The target was a Rid family hydrolase from an unclassified Streptomyces.

Target sequence: MSPRITRINPDRLHPTPGYHHITVVEAGRTAHLAGQCPLDRDGVLVGPGSLDAQIDQVAANALAALAAVGAEPDDVVRSVIYVCTDVTEVLGAAWRRLTASAIGPAFTTASTLLGVNRLGFTGQLVEVDLTAALP

Starting binder sequence: SNGGRRFSPLTLDAEAKSEEEVKELMKEIGKAAEEAAKESSFPIKVYLAHVPRNSKLGPNGRDATVFYRADSKEAAEEYERILREKAKPYVQ

Co-folded model of the target and the binder:
Amino acid sequence: MSPRITRINPDRLHPTPGYHHITVVEAGRTAHLAGQCPLDRDGVLVGPGSLDAQIDQVAANALAALAAVGAEPDDVVRSVIYVCTDVTEVLGAAWRRLTASAIGPAFTTASTLLGVNRLGFTGQLVEVDLTAALP
Amino acid sequence: SNGGRRFSPLTLDAEAKSEEEVKELMKEIGKAAEEAAKESSFPIKVYLAHVPRNSKLGPNGRDATVFYRADSKEAAEEYERILREKAKPYVQ
Repeated sequence: MSPRITRINPDRLHPTPGYHHITVVEAGRTAHLAGQCPLDRDGVLVGPGSLDAQIDQVAANALAALAAVGAEPDDVVRSVIYVCTDVTEVLGAAWRRLTASAIGPAFTTASTLLGVNRLGFTGQLVEVDLTAALP
Repeated sequence: SNGGRRFSPLTLDAEAKSEEEVKELMKEIGKAAEEAAKESSFPIKVYLAHVPRNSKLGPNGRDATVFYRADSKEAAEEYERILREKAKPYVQ
């Protein structure tokens, strides 16, 4: 039986730090999550001025969103990480914290990491987009 | 159904009134979540114990949420019963 989700790093492409260049998904139901922001349930920013606190809140929000559709981090097949910074080292720190978090498996598939000038909520430093292949 | 695993968060009515209390509560609820998993009759994976807070660390009540995976409704119900008992000192 073919696996539902297949991760591929072709030999001709550079080695990757945890993610895979290609994720192949069997046909089925897909959940497209809205970008998860570091807001609490009342819509208030958690951790102003603290990227680490905001990452932790985004991870919790992502878990809640995945749980709502019966998915888990291992079901994620595509991720995009936006960090409000123009400093490469800050991007690396965000990557390390996200990959070490409870949603770390989400970043073993096709992943994109971007520094951006601004995100949609005042004081927001991080946002994570996830797509999950539902069982 | 997919016949597979389930992801069933549990929310507990727990409160933290400062950043320090949030960290301590997350630590203690996390310990309770792991101990409950060890006592469960079924495999349980604990992902995270999270205590939401607002940006001003107000005195409002907060829901502590344990994100876990159980492979059936029965497993989830048993785990949540055990977890609620262990978390009892921290719940309002």

Every structure and binding outcome described here was computed rather than measured.

The first round tested F7K on the starting design, the initial template. Binder F7, on the first strand, lay against target L63, L66, A67 and A71. The mutation was predicted to impair binding, and the variant had no reliable pose. A charged amine was likely a poor fit for this nonpolar patch.

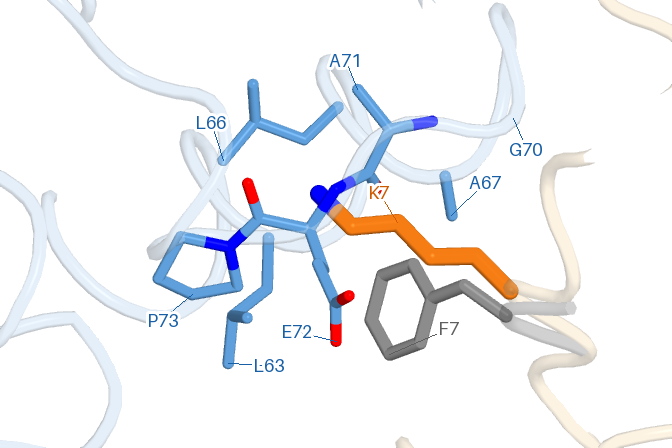
F7K overlaid on the template pose near target L63, L66 and A67, with the old side chain gray, the new one orange and target residues blue. Here and below, any dashes link polar atoms that lie close in one sampled model; the text goes by what most predictions agree on, which may be fewer bonds.

Y47L changed a second-strand tyrosine that rested on target L63 and P73 and hydrogen-bonded to E72. Predicted binding was lower, and the complex could not be modelled with confidence. Leucine kept the hydrophobic character but presumably lacked the ring's reach and the hydroxyl's hydrogen bond.

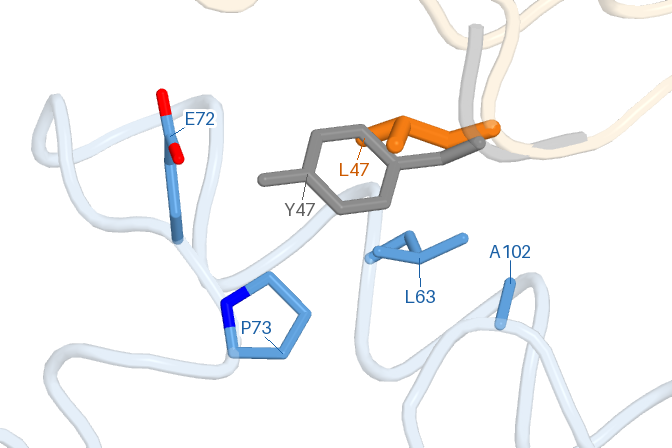
Y47L beside target L63, E72 and P73.

R69H replaced a third-strand arginine that formed a salt bridge with target E72. The variant's predicted affinity was about maintained, and the template stayed unchanged. Histidine leaned on E72 and hydrogen-bonded to it, suggesting that a suitable polar partner could stand in for the salt bridge.

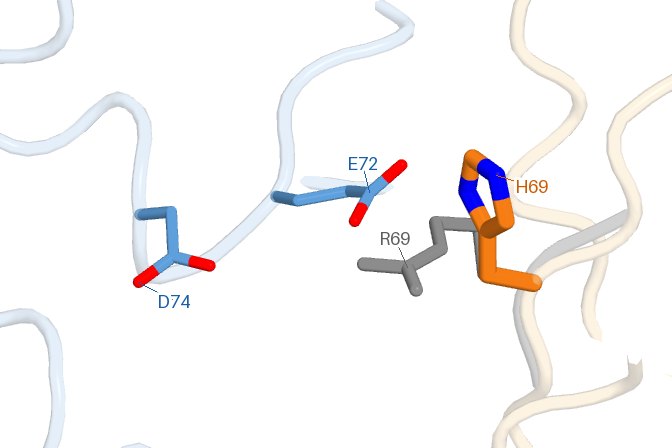
R69H with target E72 and D74.

R69E reversed the charge of the same binder residue opposite target E72. It was expected to weaken binding, and no dependable pose emerged. The new carboxylate would have faced both E72 and nearby D74, likely turning attraction into repulsion.

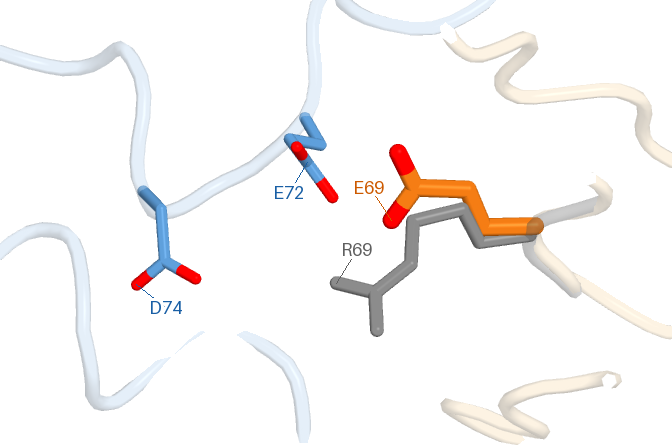
R69E overlaid on the template pose, with target E72 and D74.

F67Q altered a third-strand phenylalanine that sat on L63 and A64 of the target helix. Computed binding was lower, with the binder's placement uncertain. A polar amide was probably a poor substitute for a broad ring covering these nonpolar side chains.

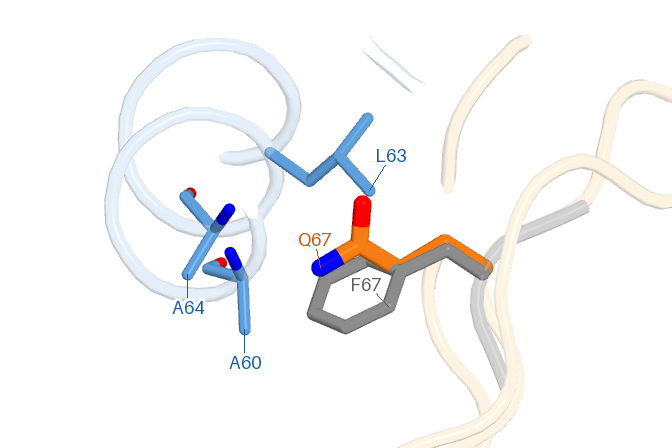
F67Q overlaid on the template pose near target A60, L63 and A64.

R53L/F67D paired two mutations. Binder R53, on the second strand, only grazed target D40 and A53, while binder F67 covered L63 and A64. Predicted affinity decreased, and the pose was unreliable. Placing aspartate against a hydrophobic surface was a plausible cause, although the two effects could not be separated.

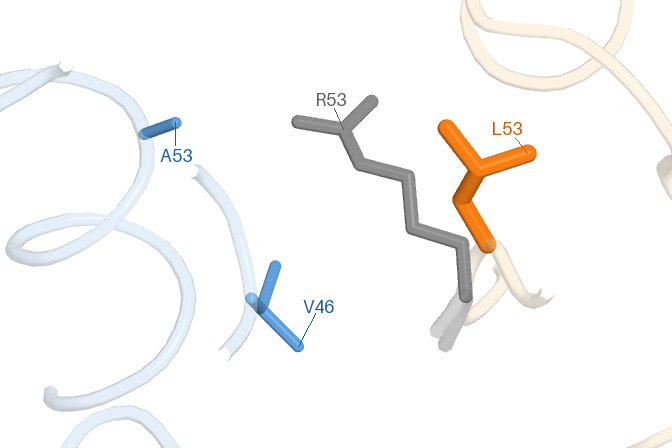
R53L overlaid on the template pose, with target V46 and A53.

L48Q changed a second-strand leucine nestled against target A60 and L63. It was predicted to impair binding and yielded no trustworthy pose. Glutamine is similar in size, so the likely cost was burying a polar group against side chains that could not hydrogen-bond to it.

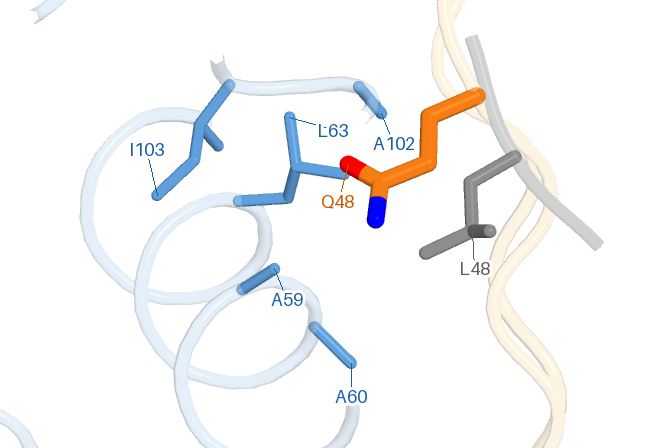
L48Q overlaid on the template pose near target A60, L63 and A102.

F7M returned to the binder phenylalanine lying on target L63, L66, A67 and A71. Predicted binding was much higher, and this variant became the template. Methionine kept L63, L66 and A67 and exchanged A71 for E72 and P73. Flexible like lysine but uncharged, it probably followed the nonpolar surface more closely than the rigid ring had.

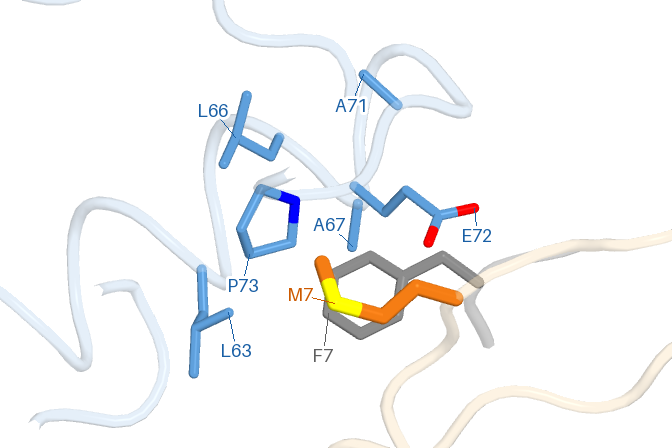
F7M among target L63, L66, A67, A71, E72 and P73.

On the F7M template, R69W replaced the arginine paired with target E72. The variant's computed affinity decreased sharply. Tryptophan made only glancing contact with E72. Unlike the smaller histidine, the bulky indole apparently could not position a hydrogen-bond donor to make up for the lost salt bridge.

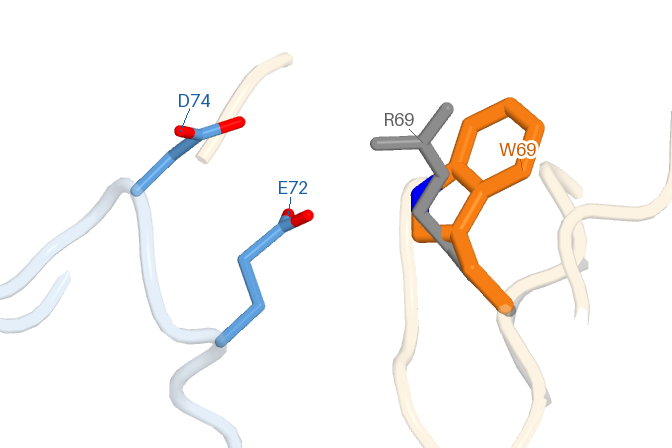
R69W with target E72 and D74.

P52Q changed a second-strand proline that had no persistent contact with the target. It was predicted to improve binding and was carried into the template. Glutamine lay against target D40 and R41 and hydrogen-bonded to the R41 backbone and to Q57. Binder S55 also gained a backbone hydrogen bond to target D42. The longer, polar side chain seemed to tie this end of the binder to both the target's charged loop and its helix.

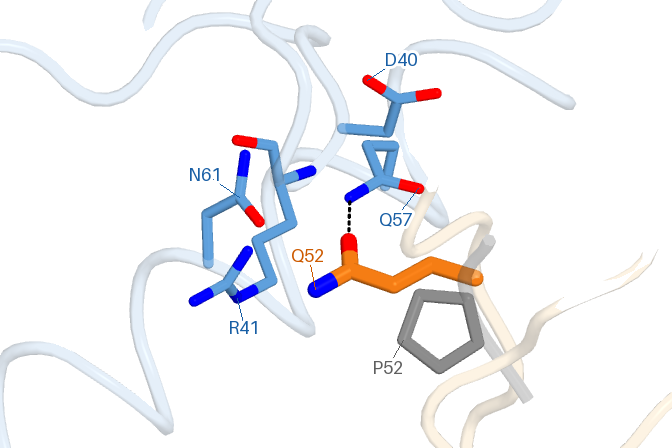
P52Q among target D40, R41, Q57 and N61.

S55P altered that binder loop serine, which hydrogen-bonded to target D42 through both backbone and side chain. Modelled binding was lower, so serine was retained. Proline still touched D42 but made neither bond, and binder Q52 lost its packing and hydrogen bond with R41. With no backbone NH or hydroxyl to offer, proline probably loosened the surrounding network as well.

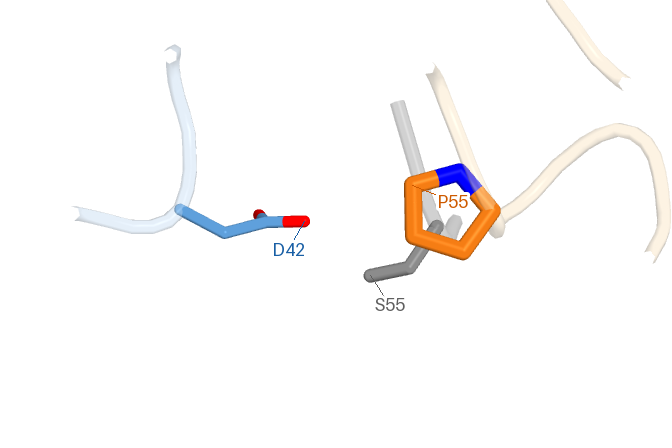
S55P beside target D42.

F67M revisited the binder ring covering target L63 and A64. The variant's predicted affinity decreased greatly. Methionine held on to L63 but lost A64. Hydrophobicity alone was evidently insufficient: the exchange favored at binder position 7 probably left too narrow a side chain here to span the helix face.

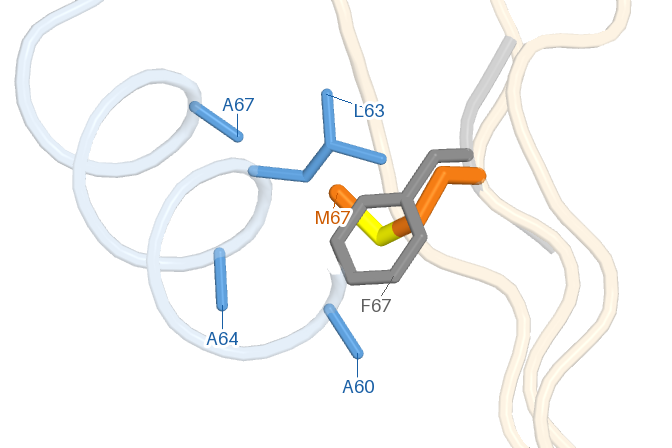
F67M near target A60, L63, A64 and A67.

F67K/R69H changed both the binder's ring over target L63 and A64 and its salt bridge to E72. The pair was predicted to impair binding severely, and no credible pose was found. Since R69H alone had been tolerated on the starting design, lysine on the nonpolar patch was the likelier cause, though it was not tested alone.

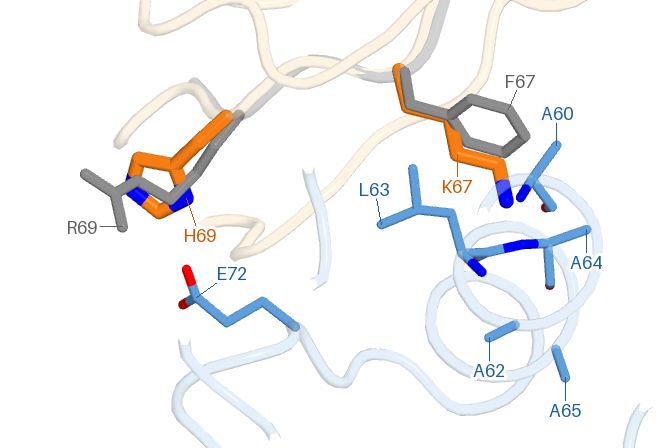
F67K/R69H overlaid on the template pose near target L63, A64 and E72.

R6Q/Y47L combined mutations on the first two strands. Binder R6 brushed target G70, while Y47 contacted L63 and P73 and hydrogen-bonded to E72. Predicted binding was lower, and neither mutation was kept. Q6 made no lasting contact, and L47 merely skimmed target A102. A new salt bridge from binder R69 to target D74 apparently did not compensate. The result agreed with the earlier Y47L round, leaving the effect of R6Q unresolved.

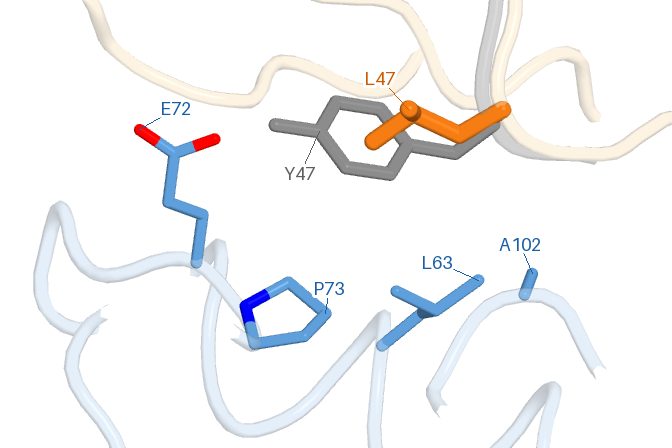
Y47L from the paired variant, with target L63, E72, P73 and A102.

E15T/N54Y changed binder E15, a first-strand residue with no steady target contact, and N54, a loop residue resting on target R41. Predicted affinity increased, and both mutations entered the template. T15 remained out of steady contact, while Y54 lay against R41. Binder R53 gained a salt bridge to target D42, and binder K56 no longer sat close to the like-charged R41. An aromatic ring suits an arginine's flat, charged end and may have helped arrange the loop, but neither mutation could be credited separately.

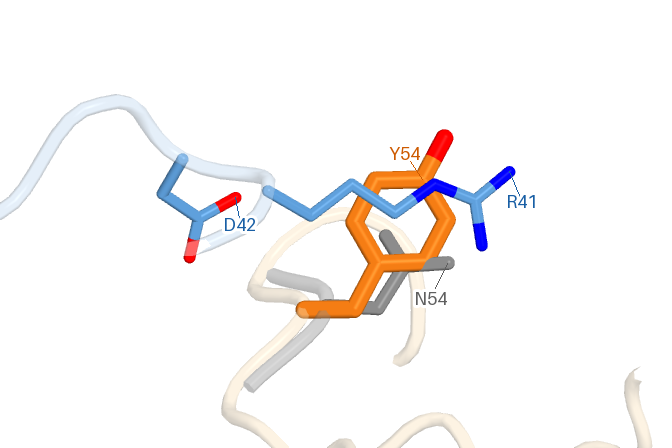
N54Y beside target R41 and D42.

Y54T then replaced the binder tyrosine resting on target R41. It was predicted to weaken binding, so the template stood. Threonine only brushed D42, and R41 lost its contacts with binder Q52 and its salt bridge with binder D63. The short, branched side chain seemed unable to support R41 as either asparagine or tyrosine had.

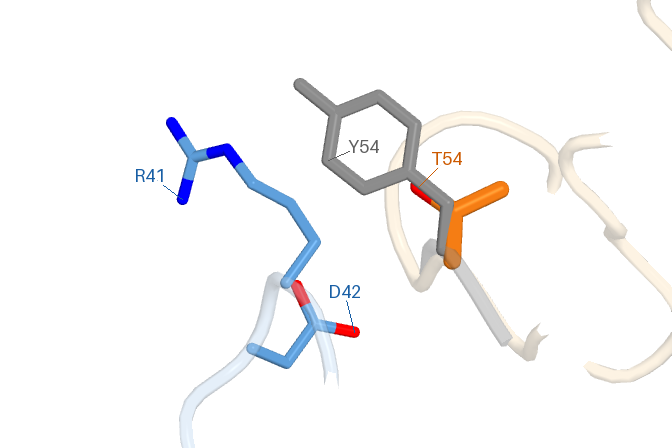
Y54T beside target R41 and D42.

The best design carried F7M/E15T/P52Q/N54Y. It was predicted to bind far better than the starting design, with a confidently modelled interface.

Final binder sequence: SNGGRRMSPLTLDATAKSEEEVKELMKEIGKAAEEAAKESSFPIKVYLAHVQRYSKLGPNGRDATVFYRADSKEAAEEYERILREKAKPYVQ

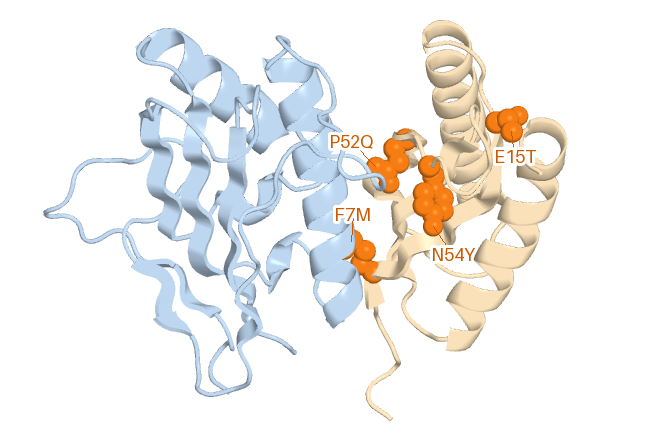
The whole final complex, with the target pale blue, the binder pale orange and side chains that differ from the start as orange spheres.

Overall, the predictions favored a closely fitted hydrophobic cover for the target helix around L63, with a different shape at each binder position. Flexible methionine suited position 7, leucine at 48 covered target A60 and L63, and phenylalanine at 67 spanned L63 and A64. Tyrosine at 47 combined packing on L63 and P73 with a hydrogen bond to E72.

Polar contacts flanked this patch. On one side, target E72 paired with binder R5 and R69, with histidine tolerated at 69 on the starting design, while binder R6 hydrogen-bonded to the backbone of target A67. On the other, binder H50 and Q52 hydrogen-bonded to target Q57. The target's charged loop was held by binder Q52, Y54 and D63 around R41, by R53 pairing with D40 and D42, and by S55 hydrogen-bonding to D42. Of these contacts, those of R5, H50 and D63 were never probed by mutating the residue itself.

The predictions argued against charged or amide side chains on the hydrophobic patch, against replacing the rings at 47 and 67 even with the nonpolar residues tried, and against glutamate or tryptophan at 69. Near the charged loop, they favored keeping a side chain able to rest on R41 at 54 and hydrogen-bond donors at 55, and avoiding threonine and proline at those respective positions.